Client: The target is profilin from Artemia franciscana.

Target sequence: MSTWNNYVEIELLSNGISEGAIIGTDGAVWGKSKTFPATAAELKAFISKFEDLEALAESGIIMGGTKYFYLSSDHDVIRASKGTDSLHAMKLKKLYIIALYNNQECPTPKAANTVEKLGNYLAQYGH

Starting minibinder: SEEEEESEEEEEEEEELSREFIQEAEEVYEMLVSARRSGVISREQFMMFVRMIDAAYKVVMRNPKASIIQLALSVLRILAAILQ

Co-folded model of the target and the binder:
Amino acid sequence: MSTWNNYVEIELLSNGISEGAIIGTDGAVWGKSKTFPATAAELKAFISKFEDLEALAESGIIMGGTKYFYLSSDHDVIRASKGTDSLHAMKLKKLYIIALYNNQECPTPKAANTVEKLGNYLAQYGH
Amino acid sequence: SEEEEESEEEEEEEEELSREFIQEAEEVYEMLVSARRSGVISREQFMMFVRMIDAAYKVVMRNPKASIIQLALSVLRILAAILQ
């Protein structure tokens, strides 16, 4: 189990996130939860849309065949959902963090804080 | 206590309204995409509506009081009416 898998397991899943991944800016998976559902093609599409608001709004984000509807974004964060199934993604200099969660089991503010706390920590170490 | 009970009831209402807001936003996004693809609205109108929903979402998440969420829901319902 890689060190990056441990960040996902310990910092995301233990705090109520259902599935998570840390991927490089080229789409390579650095670490993920055991059953993280996204395909390589879905991850590349996600990266290509991250700074393309029109594409995000038109097509959403597809992970594991589920289309998450765009809700809002900031410079480095995208928020999307399909019913109670929710997605929070954060872009860093060298990587993206992707979290999938159920907003009835993990409130959206908690999920956002969990992902962004990990992202801020990784950014401190140059990522 | 009575104060704790009232606070818990307010929080449950806010969570339910927040989920209702998210569900309505999904429905409005589907209508926006359909309107754009059918040519009923322009690209610039589409993006204007997207930015309105984005702003409403941020207001709700930063201040999730029932009155604020109800106002944001009203905005979404007006958008839905315009698109139909």

Consultant: Every structure and binding effect we discuss is a computed prediction, not a measurement.

Client: The first mutation is S18M, in the binder's first helix, where Ser18 has no steady contact with the target. Is predicted binding lost?

Consultant: No, it's predicted to be preserved. Met18 reaches the target's Pro109, but binder Ile22 shifts from target Leu71 to Thr108, so gains and losses may cancel. The starting design remains our baseline.

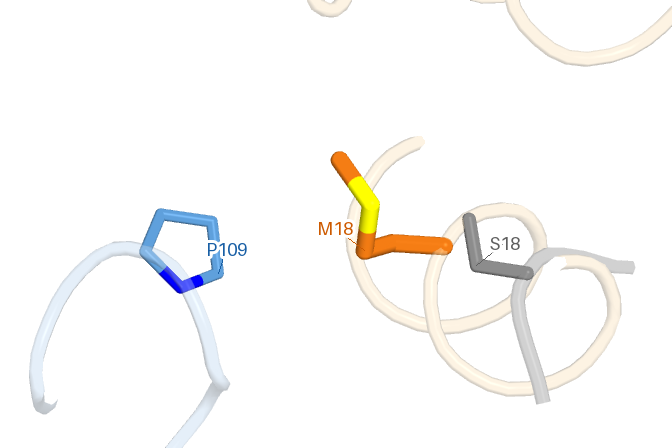
S18M beside target Pro109, with the old side chain gray, the new one orange and the target blue. These views use one predicted model apiece and draw its polar contacts as dashes; the text follows the consensus of the predictions, so the two can differ.

Client: In the second helix, binder Tyr57 lies against target Leu71, Ser72 and Arg79. Could Y57H boost predicted affinity?

Consultant: Yes, a boost is predicted, and this mutant becomes the baseline. His57 keeps those neighbours and adds a hydrogen bond to Ser72. Binder Met61 now meets target Arg79 and Thr108, and binder Arg62 forms a salt bridge with target Asp74. The smaller ring probably lets this helix settle closer.

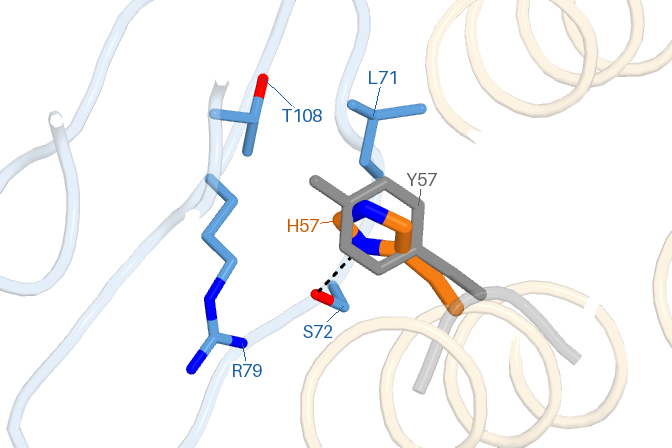
Y57H with target Leu71, Ser72, Arg79 and Thr108.

Client: Binder Met47, also in helix two, rests on target Leu53 and Glu54. Is the M47N mutant expected to bind less well than the baseline?

Consultant: No, it's expected to bind about as well, and Met47 stays. Asn47 only grazes Glu54, but binder Phe46 picks up that contact, which may compensate.

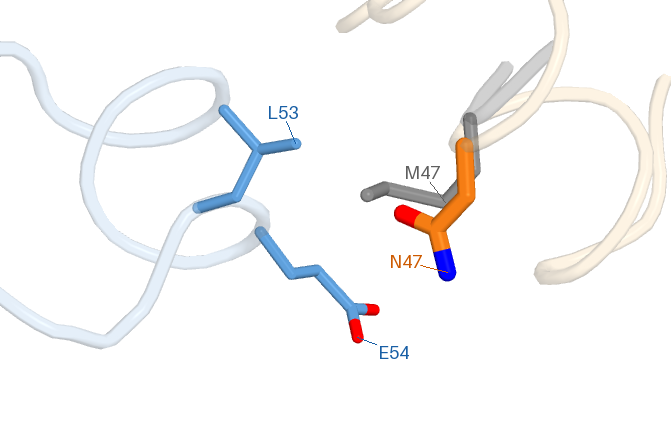
M47N with target Leu53 and Glu54.

Client: In the binder's first helix, Ala25 grazes target Leu71, and Tyr29 covers target Ala57 and Tyr70. Binder Glu26 touches target Phe69, pairs with Lys82 and hydrogen-bonds to the Gly83 backbone. Is predicted binding lost with A25V, E26R and Y29F together?

Consultant: Yes, predicted binding declines, so none is kept. Val25 sits against Leu71 and Phe29 keeps the tyrosine's partners, but Arg26 retains only Phe69. Placing a positive charge near the target's Lys82 is a plausible cause, though the three mutations aren't separated.

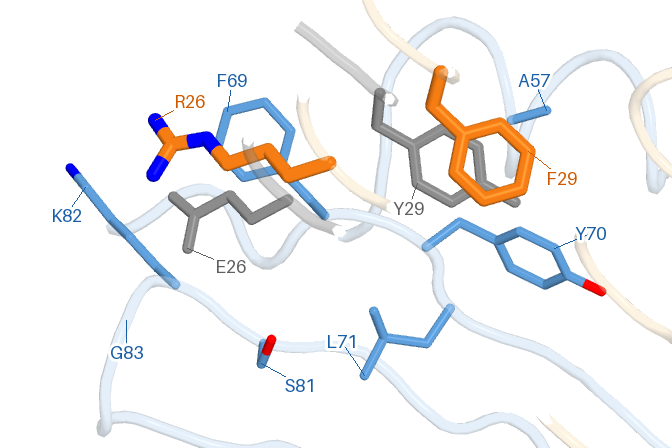
Y29F and E26R with target Ala57, Phe69, Tyr70, Lys82 and Gly83.

Client: Binder Asp54, midway along helix two, touches target Ser72 and hydrogen-bonds to Tyr70 and the Ser73 backbone. Could D54L strengthen modelled binding?

Consultant: No, modelled binding falls sharply, and Asp54 stays. Leu54 lies against target Tyr70 and Leu71, but its side chain cannot make either hydrogen bond. It probably covers polar groups without giving them a partner.

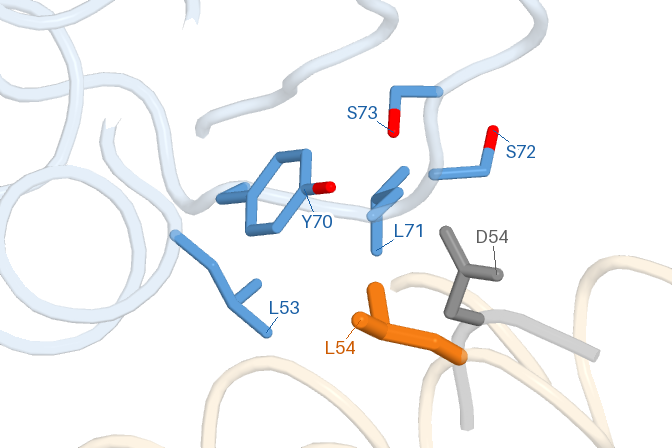
D54L with target Tyr70, Leu71, Ser72 and Ser73.

Client: With those same Asp54 contacts at stake, is the D54N mutant predicted to bind less well?

Consultant: No, it's predicted to bind about as well, and the baseline stands. Asn54 keeps the bond to target Tyr70 and the contact with Ser72, though not the bond to Ser73. That suggests hydrogen bonding to Tyr70 matters more here than negative charge.

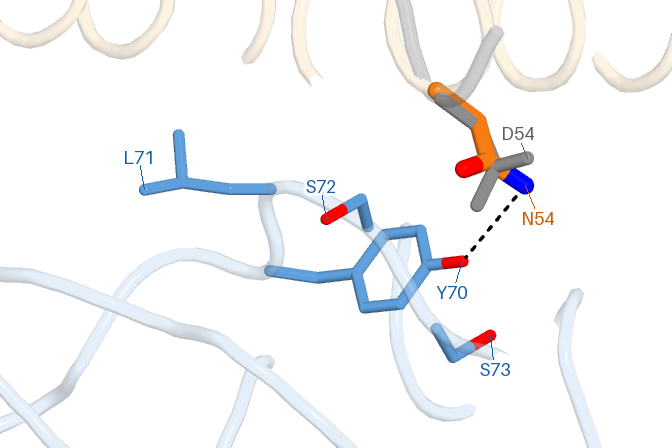
D54N with target Tyr70, Leu71, Ser72 and Ser73.

Client: Back in helix one, binder Tyr29 sits on target Ala57 and Tyr70. Is predicted binding lost with Y29M?

Consultant: No, a gain is predicted, so Y29M joins Y57H in the baseline. Met29 keeps both partners and adds target Phe69. A flexible hydrophobic chain may fit this patch better than a rigid ring. The gain comes even though binder Glu26 loses its salt bridge to target Lys82.

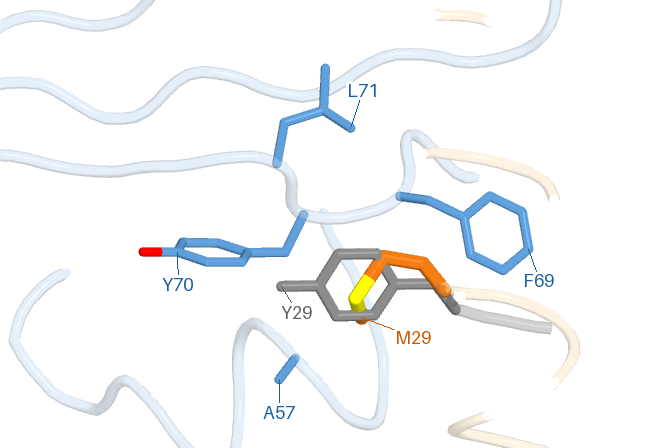
Y29M with target Ala57, Phe69, Tyr70 and Leu71.

Client: Binder Arg36, late in helix one, only brushes target Glu58. Could R36M boost predicted affinity?

Consultant: No, predicted affinity stays level, and the mutation isn't adopted. Met36 leans on Glu58, while binder Arg37 and Arg43 form salt bridges to it. Those extra contacts bring no evident benefit.

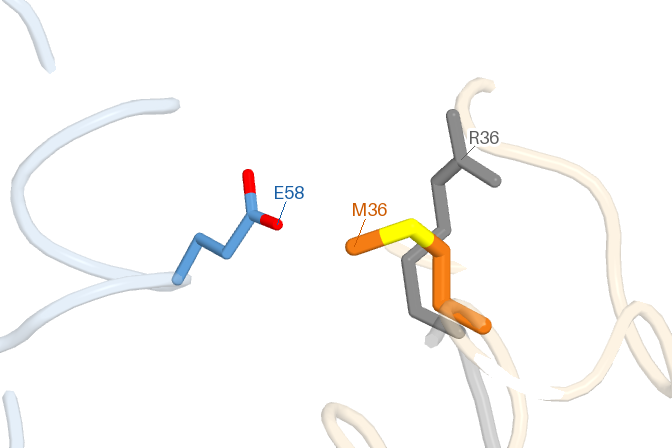
R36M beside target Glu58.

Client: The next mutant combines I22F, A25R and V33E in helix one. Binder Ile22 rests on target Leu71, which binder Ala25 grazes, and binder Val33 skims target Ala57, Glu58 and Lys67. Is it expected to bind less well?

Consultant: Yes, it's expected to bind far less well, and all three are dropped. The binder can't be placed reliably on the target, so there are no new contacts to interpret. Crowding around Leu71 or repulsion from Glu58 is conceivable, but neither is established.

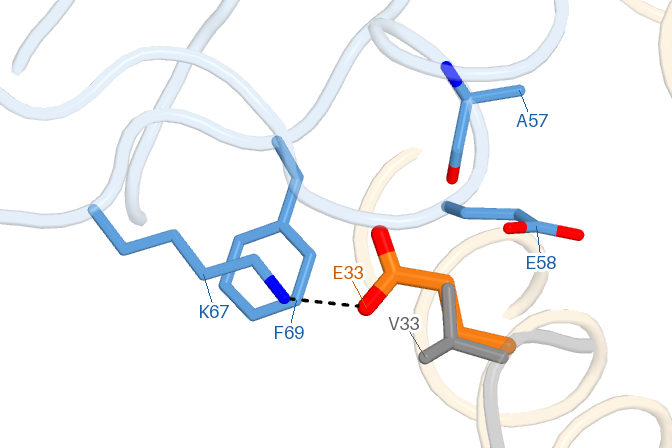
V33E with target Ala57, Glu58, Lys67 and Phe69.

Client: In helix two, binder His57 hydrogen-bonds to target Ser72. Binder Lys58 touches Ser72 too, bonds to the target's Ser73 backbone and pairs with its Asp74, while binder Met61 meets target Arg79. Is predicted binding lost with H57Y, K58R and M61P?

Consultant: Yes, predicted binding declines steeply, so the baseline holds. Arg58 keeps the lysine's polar links, but Tyr57 lacks the Ser72 bond and Pro61 has no steady contact. Binder Asp54 also loses its bond to target Tyr70. Undoing Y57H probably costs something, and proline, lacking a backbone hydrogen-bond donor, may distort the helix.

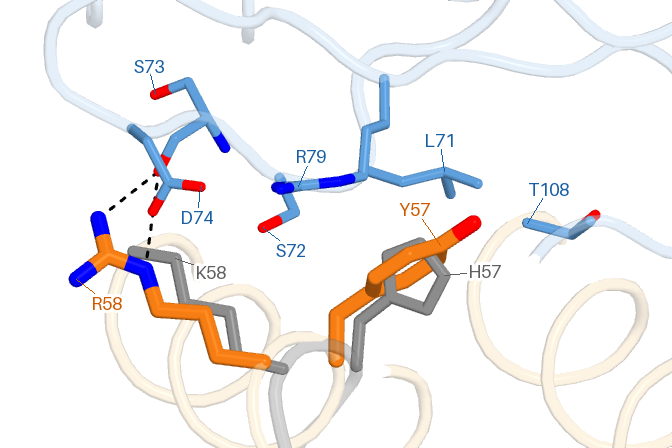
H57Y and K58R with target Leu71, Ser72, Ser73, Asp74 and Arg79.

Client: Returning to binder Arg36 and its light touch on target Glu58, could R36L improve computed binding?

Consultant: No, computed binding stays level, and Arg36 remains. Leu36 settles against Glu58 much as methionine does. This looks like a tolerant position at the edge of the interface.

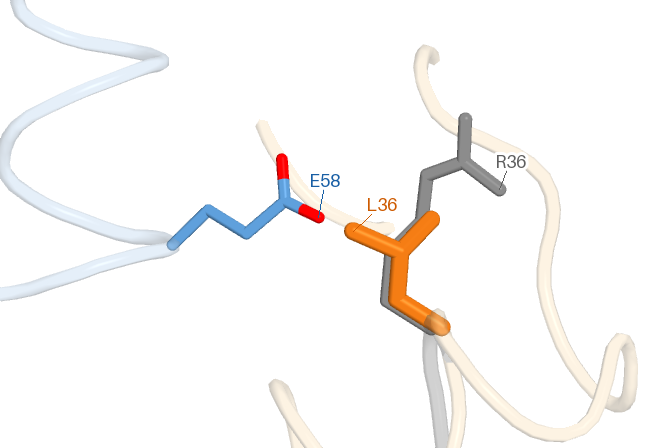
R36L beside target Glu58.

Client: Binder Met61, late in helix two, lies against target Arg79. Is the M61V mutant predicted to bind less well?

Consultant: No, it's predicted to bind about as well, and Met61 stays. Val61 makes only glancing contact with target Arg79, Thr108, Pro109 and Ala112. Close packing here seems dispensable, so its loss alone is unlikely to explain the result for the proline-containing mutant.

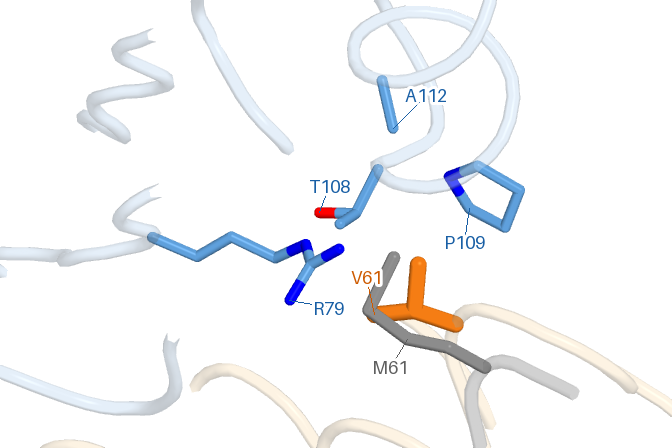
M61V with target Arg79, Thr108, Pro109 and Ala112.

Client: Early in the binder's first helix, Glu15 grazes target Pro107, Ser18 has no steady partner, and Ile22 rests on target Leu71. Is predicted binding lost with E15N, S18M and I22Q?

Consultant: No, predicted binding improves, and all three enter the baseline. Gln22 keeps target Leu71, adds Ser81, and hydrogen-bonds to Ser86 and the Gly83 backbone. Binder Asn15 sits against target Pro107, and binder Met18 skims target Thr108 and Pro109. Glutamine's amide can both donate and accept hydrogen bonds, which plausibly suits this polar patch. S18M alone is neutral in the starting design, but nothing isolates the other two mutations.

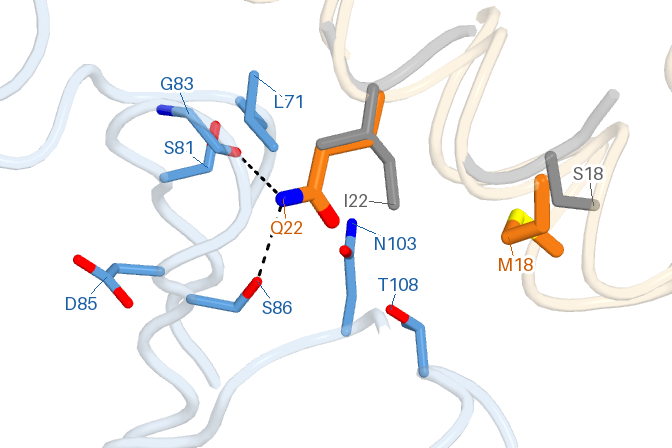
I22Q and S18M with target Leu71, Ser81, Gly83, Ser86 and Thr108.

Client: In the same helix, binder Arg19 touches target Asn103 and Gln104, bonding to the Asn103 backbone. Binder Ala25 grazes target Leu71, and binder Glu30 lies on target Phe69. Could R19L, A25S and E30L boost predicted affinity?

Consultant: No, they're predicted to reduce it, and none is kept. Leu19 meets target Thr84 and Gln104 but gives up the backbone bond. Ser25 brushes target Tyr70 and Leu71, and Leu30 keeps Phe69. The lost bond is a reasonable suspect, though the other mutations may contribute.

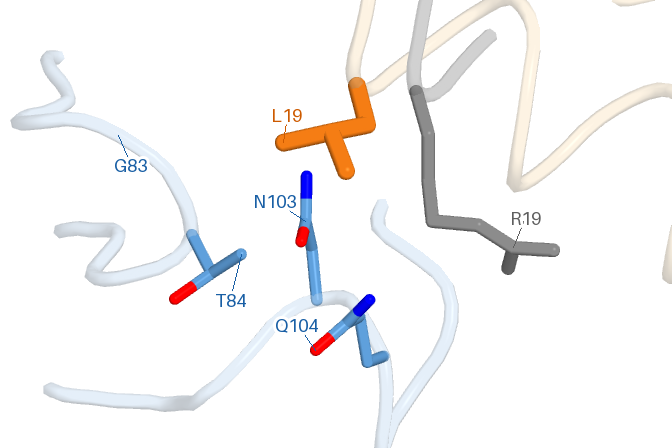
R19L with target Gly83, Thr84, Asn103 and Gln104.

Client: Binder Met29 covers target Ala57, Phe69 and Tyr70, and binder Glu30 shares Phe69. In helix two, binder Ile53 just reaches target Leu71. Is a mutant with M29L, E30L and I53F expected to bind less well?

Consultant: No, it's expected to bind about as well, leaving the baseline unchanged. Leu29 loses Ala57, Leu30 holds Phe69, and Phe53 lies against Tyr70 and Leu71. Binder Val50 loses touch with target Tyr70, so the packing may simply be redistributed.

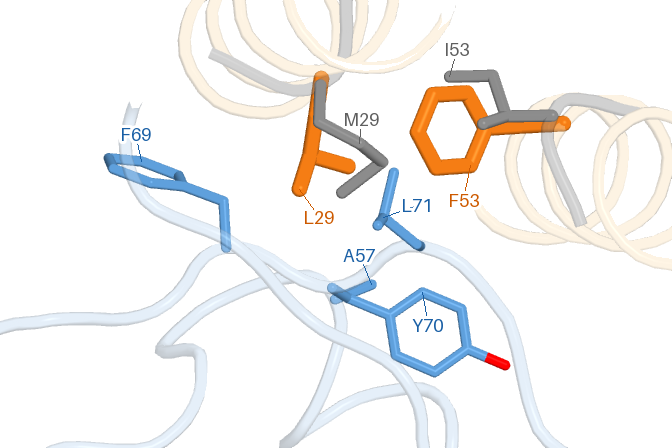
M29L and I53F with target Ala57, Phe69, Tyr70 and Leu71.

Client: Take binder Glu30 alone, with its contact to target Phe69. Is predicted binding lost with E30M?

Consultant: No, it's predicted to be preserved, and Glu30 stays. Met30 rests on the same ring and no other contacts change, suggesting that the charge isn't needed.

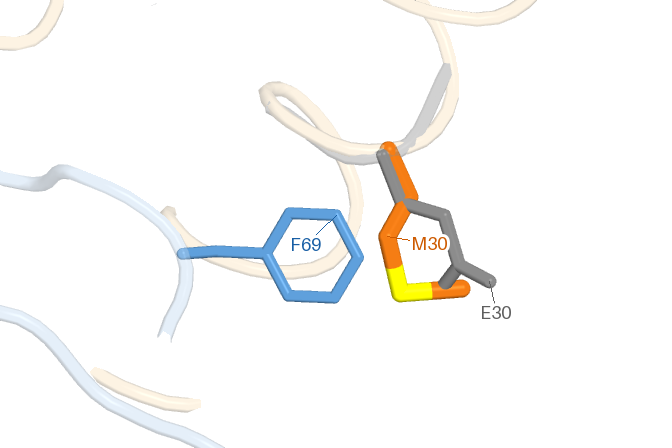
E30M beside target Phe69.

Client: Binder Asp54 still touches target Ser72 and bonds to Tyr70 and the Ser73 backbone. Could D54S strengthen modelled binding?

Consultant: No, modelled binding stays level, so Asp54 remains. Ser54 keeps both hydrogen bonds and the Ser72 contact. Taken with asparagine and leucine, this suggests the position needs a compact polar side chain that can bond to Tyr70.

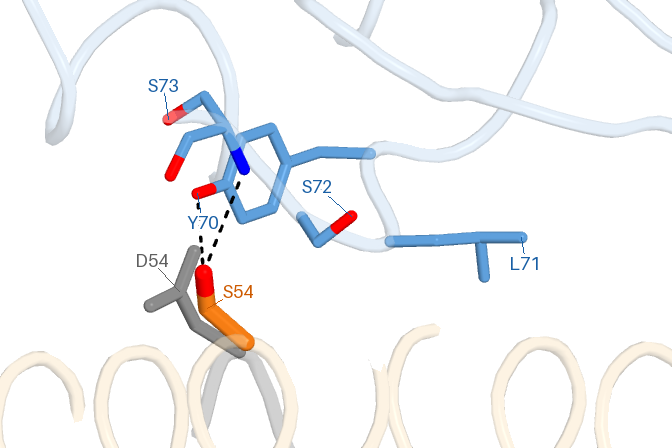
D54S with target Tyr70, Leu71, Ser72 and Ser73.

Client: In helix one, binder Glu26 touches target Phe69 and Lys82 and bonds to Ser81 and the Gly83 backbone, while binder Arg37 sits near the target's similarly charged Lys67. In helix two, binder Phe46 covers target Ala57 and Glu58. Is a mutant with E26R, R37H and F46Y predicted to bind less well?

Consultant: Yes, it's predicted to bind far less well, and it's discarded. Arg26 loses both hydrogen bonds, and binder Gln22 loses its own to target Gly83 and Ser86. His37 has no steady contact, and Tyr46 bonds to the Ala57 backbone but leaves Glu58. Both mutants containing E26R fare worse, which points to disruption of this polar patch, although E26R never appears alone.

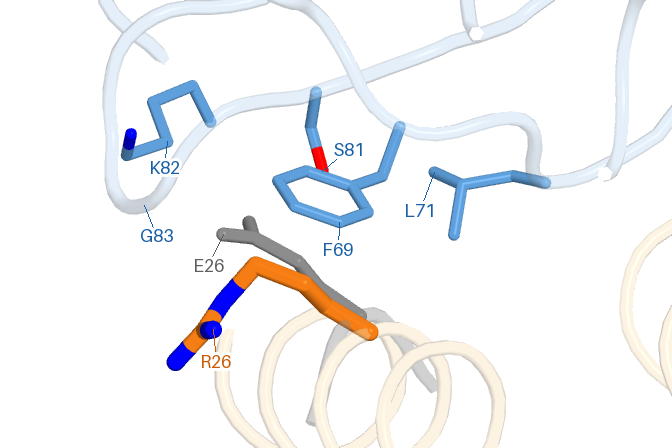
E26R with target Phe69, Leu71, Ser81, Lys82 and Gly83.

Client: Where binder Glu30 meets target Phe69, is predicted binding lost with E30W?

Consultant: No, predicted binding holds steady, and Glu30 is retained. Trp30 touches Phe69 and finds no new partner despite its size, so the extra bulk probably faces solvent.

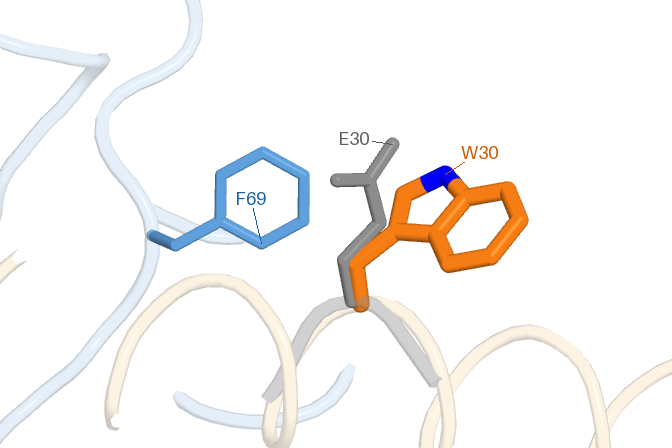
E30W beside target Phe69.

Client: Which design is best overall?

Consultant: The one carrying E15N, S18M, I22Q, Y29M and Y57H. It's predicted to bind far better than the starting design, with a confidently modelled interface.

Final sequence: SEEEEESEEEEEEENELMREFQQEAEEVMEMLVSARRSGVISREQFMMFVRMIDAAHKVVMRNPKASIIQLALSVLRILAAILQ

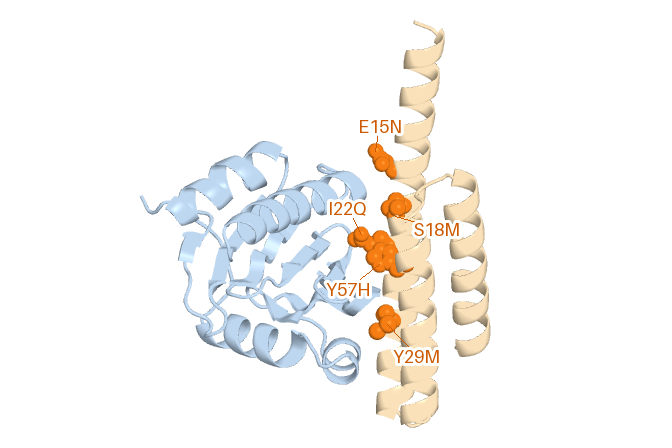
The final complex, with the target pale blue, the binder pale orange and the side chains that differ from the start as orange spheres.

Client: What does this target want from a binder?

Consultant: The predictions favor two helices covering the target strand from Phe69 to Ser73, with hydrophobic packing flanked by hydrogen bonds. On the binder's first helix, they favor flexible methionine over tyrosine at 29. They also favor Gln22 and Glu26 bonding to the target's Ser81, Gly83 and Ser86 patch, and binder Arg19 reaching the target's Asn103 backbone, though that evidence comes from combined mutations.

On the binder's second helix, they favor histidine over tyrosine at 57, where it bonds to target Ser72. Position 54 calls for a hydrogen-bonding partner for target Tyr70, and aspartate, asparagine and serine all serve. Binder positions 30, 36, 47 and 61 tolerate the single mutations tried without a predicted gain, so added contact alone isn't enough.

The predictions argue most directly against leucine at binder position 54. Less certainly, because the mutations come in groups, they argue against arginine at 26, proline within helix two, and the combination of I22F, A25R and V33E.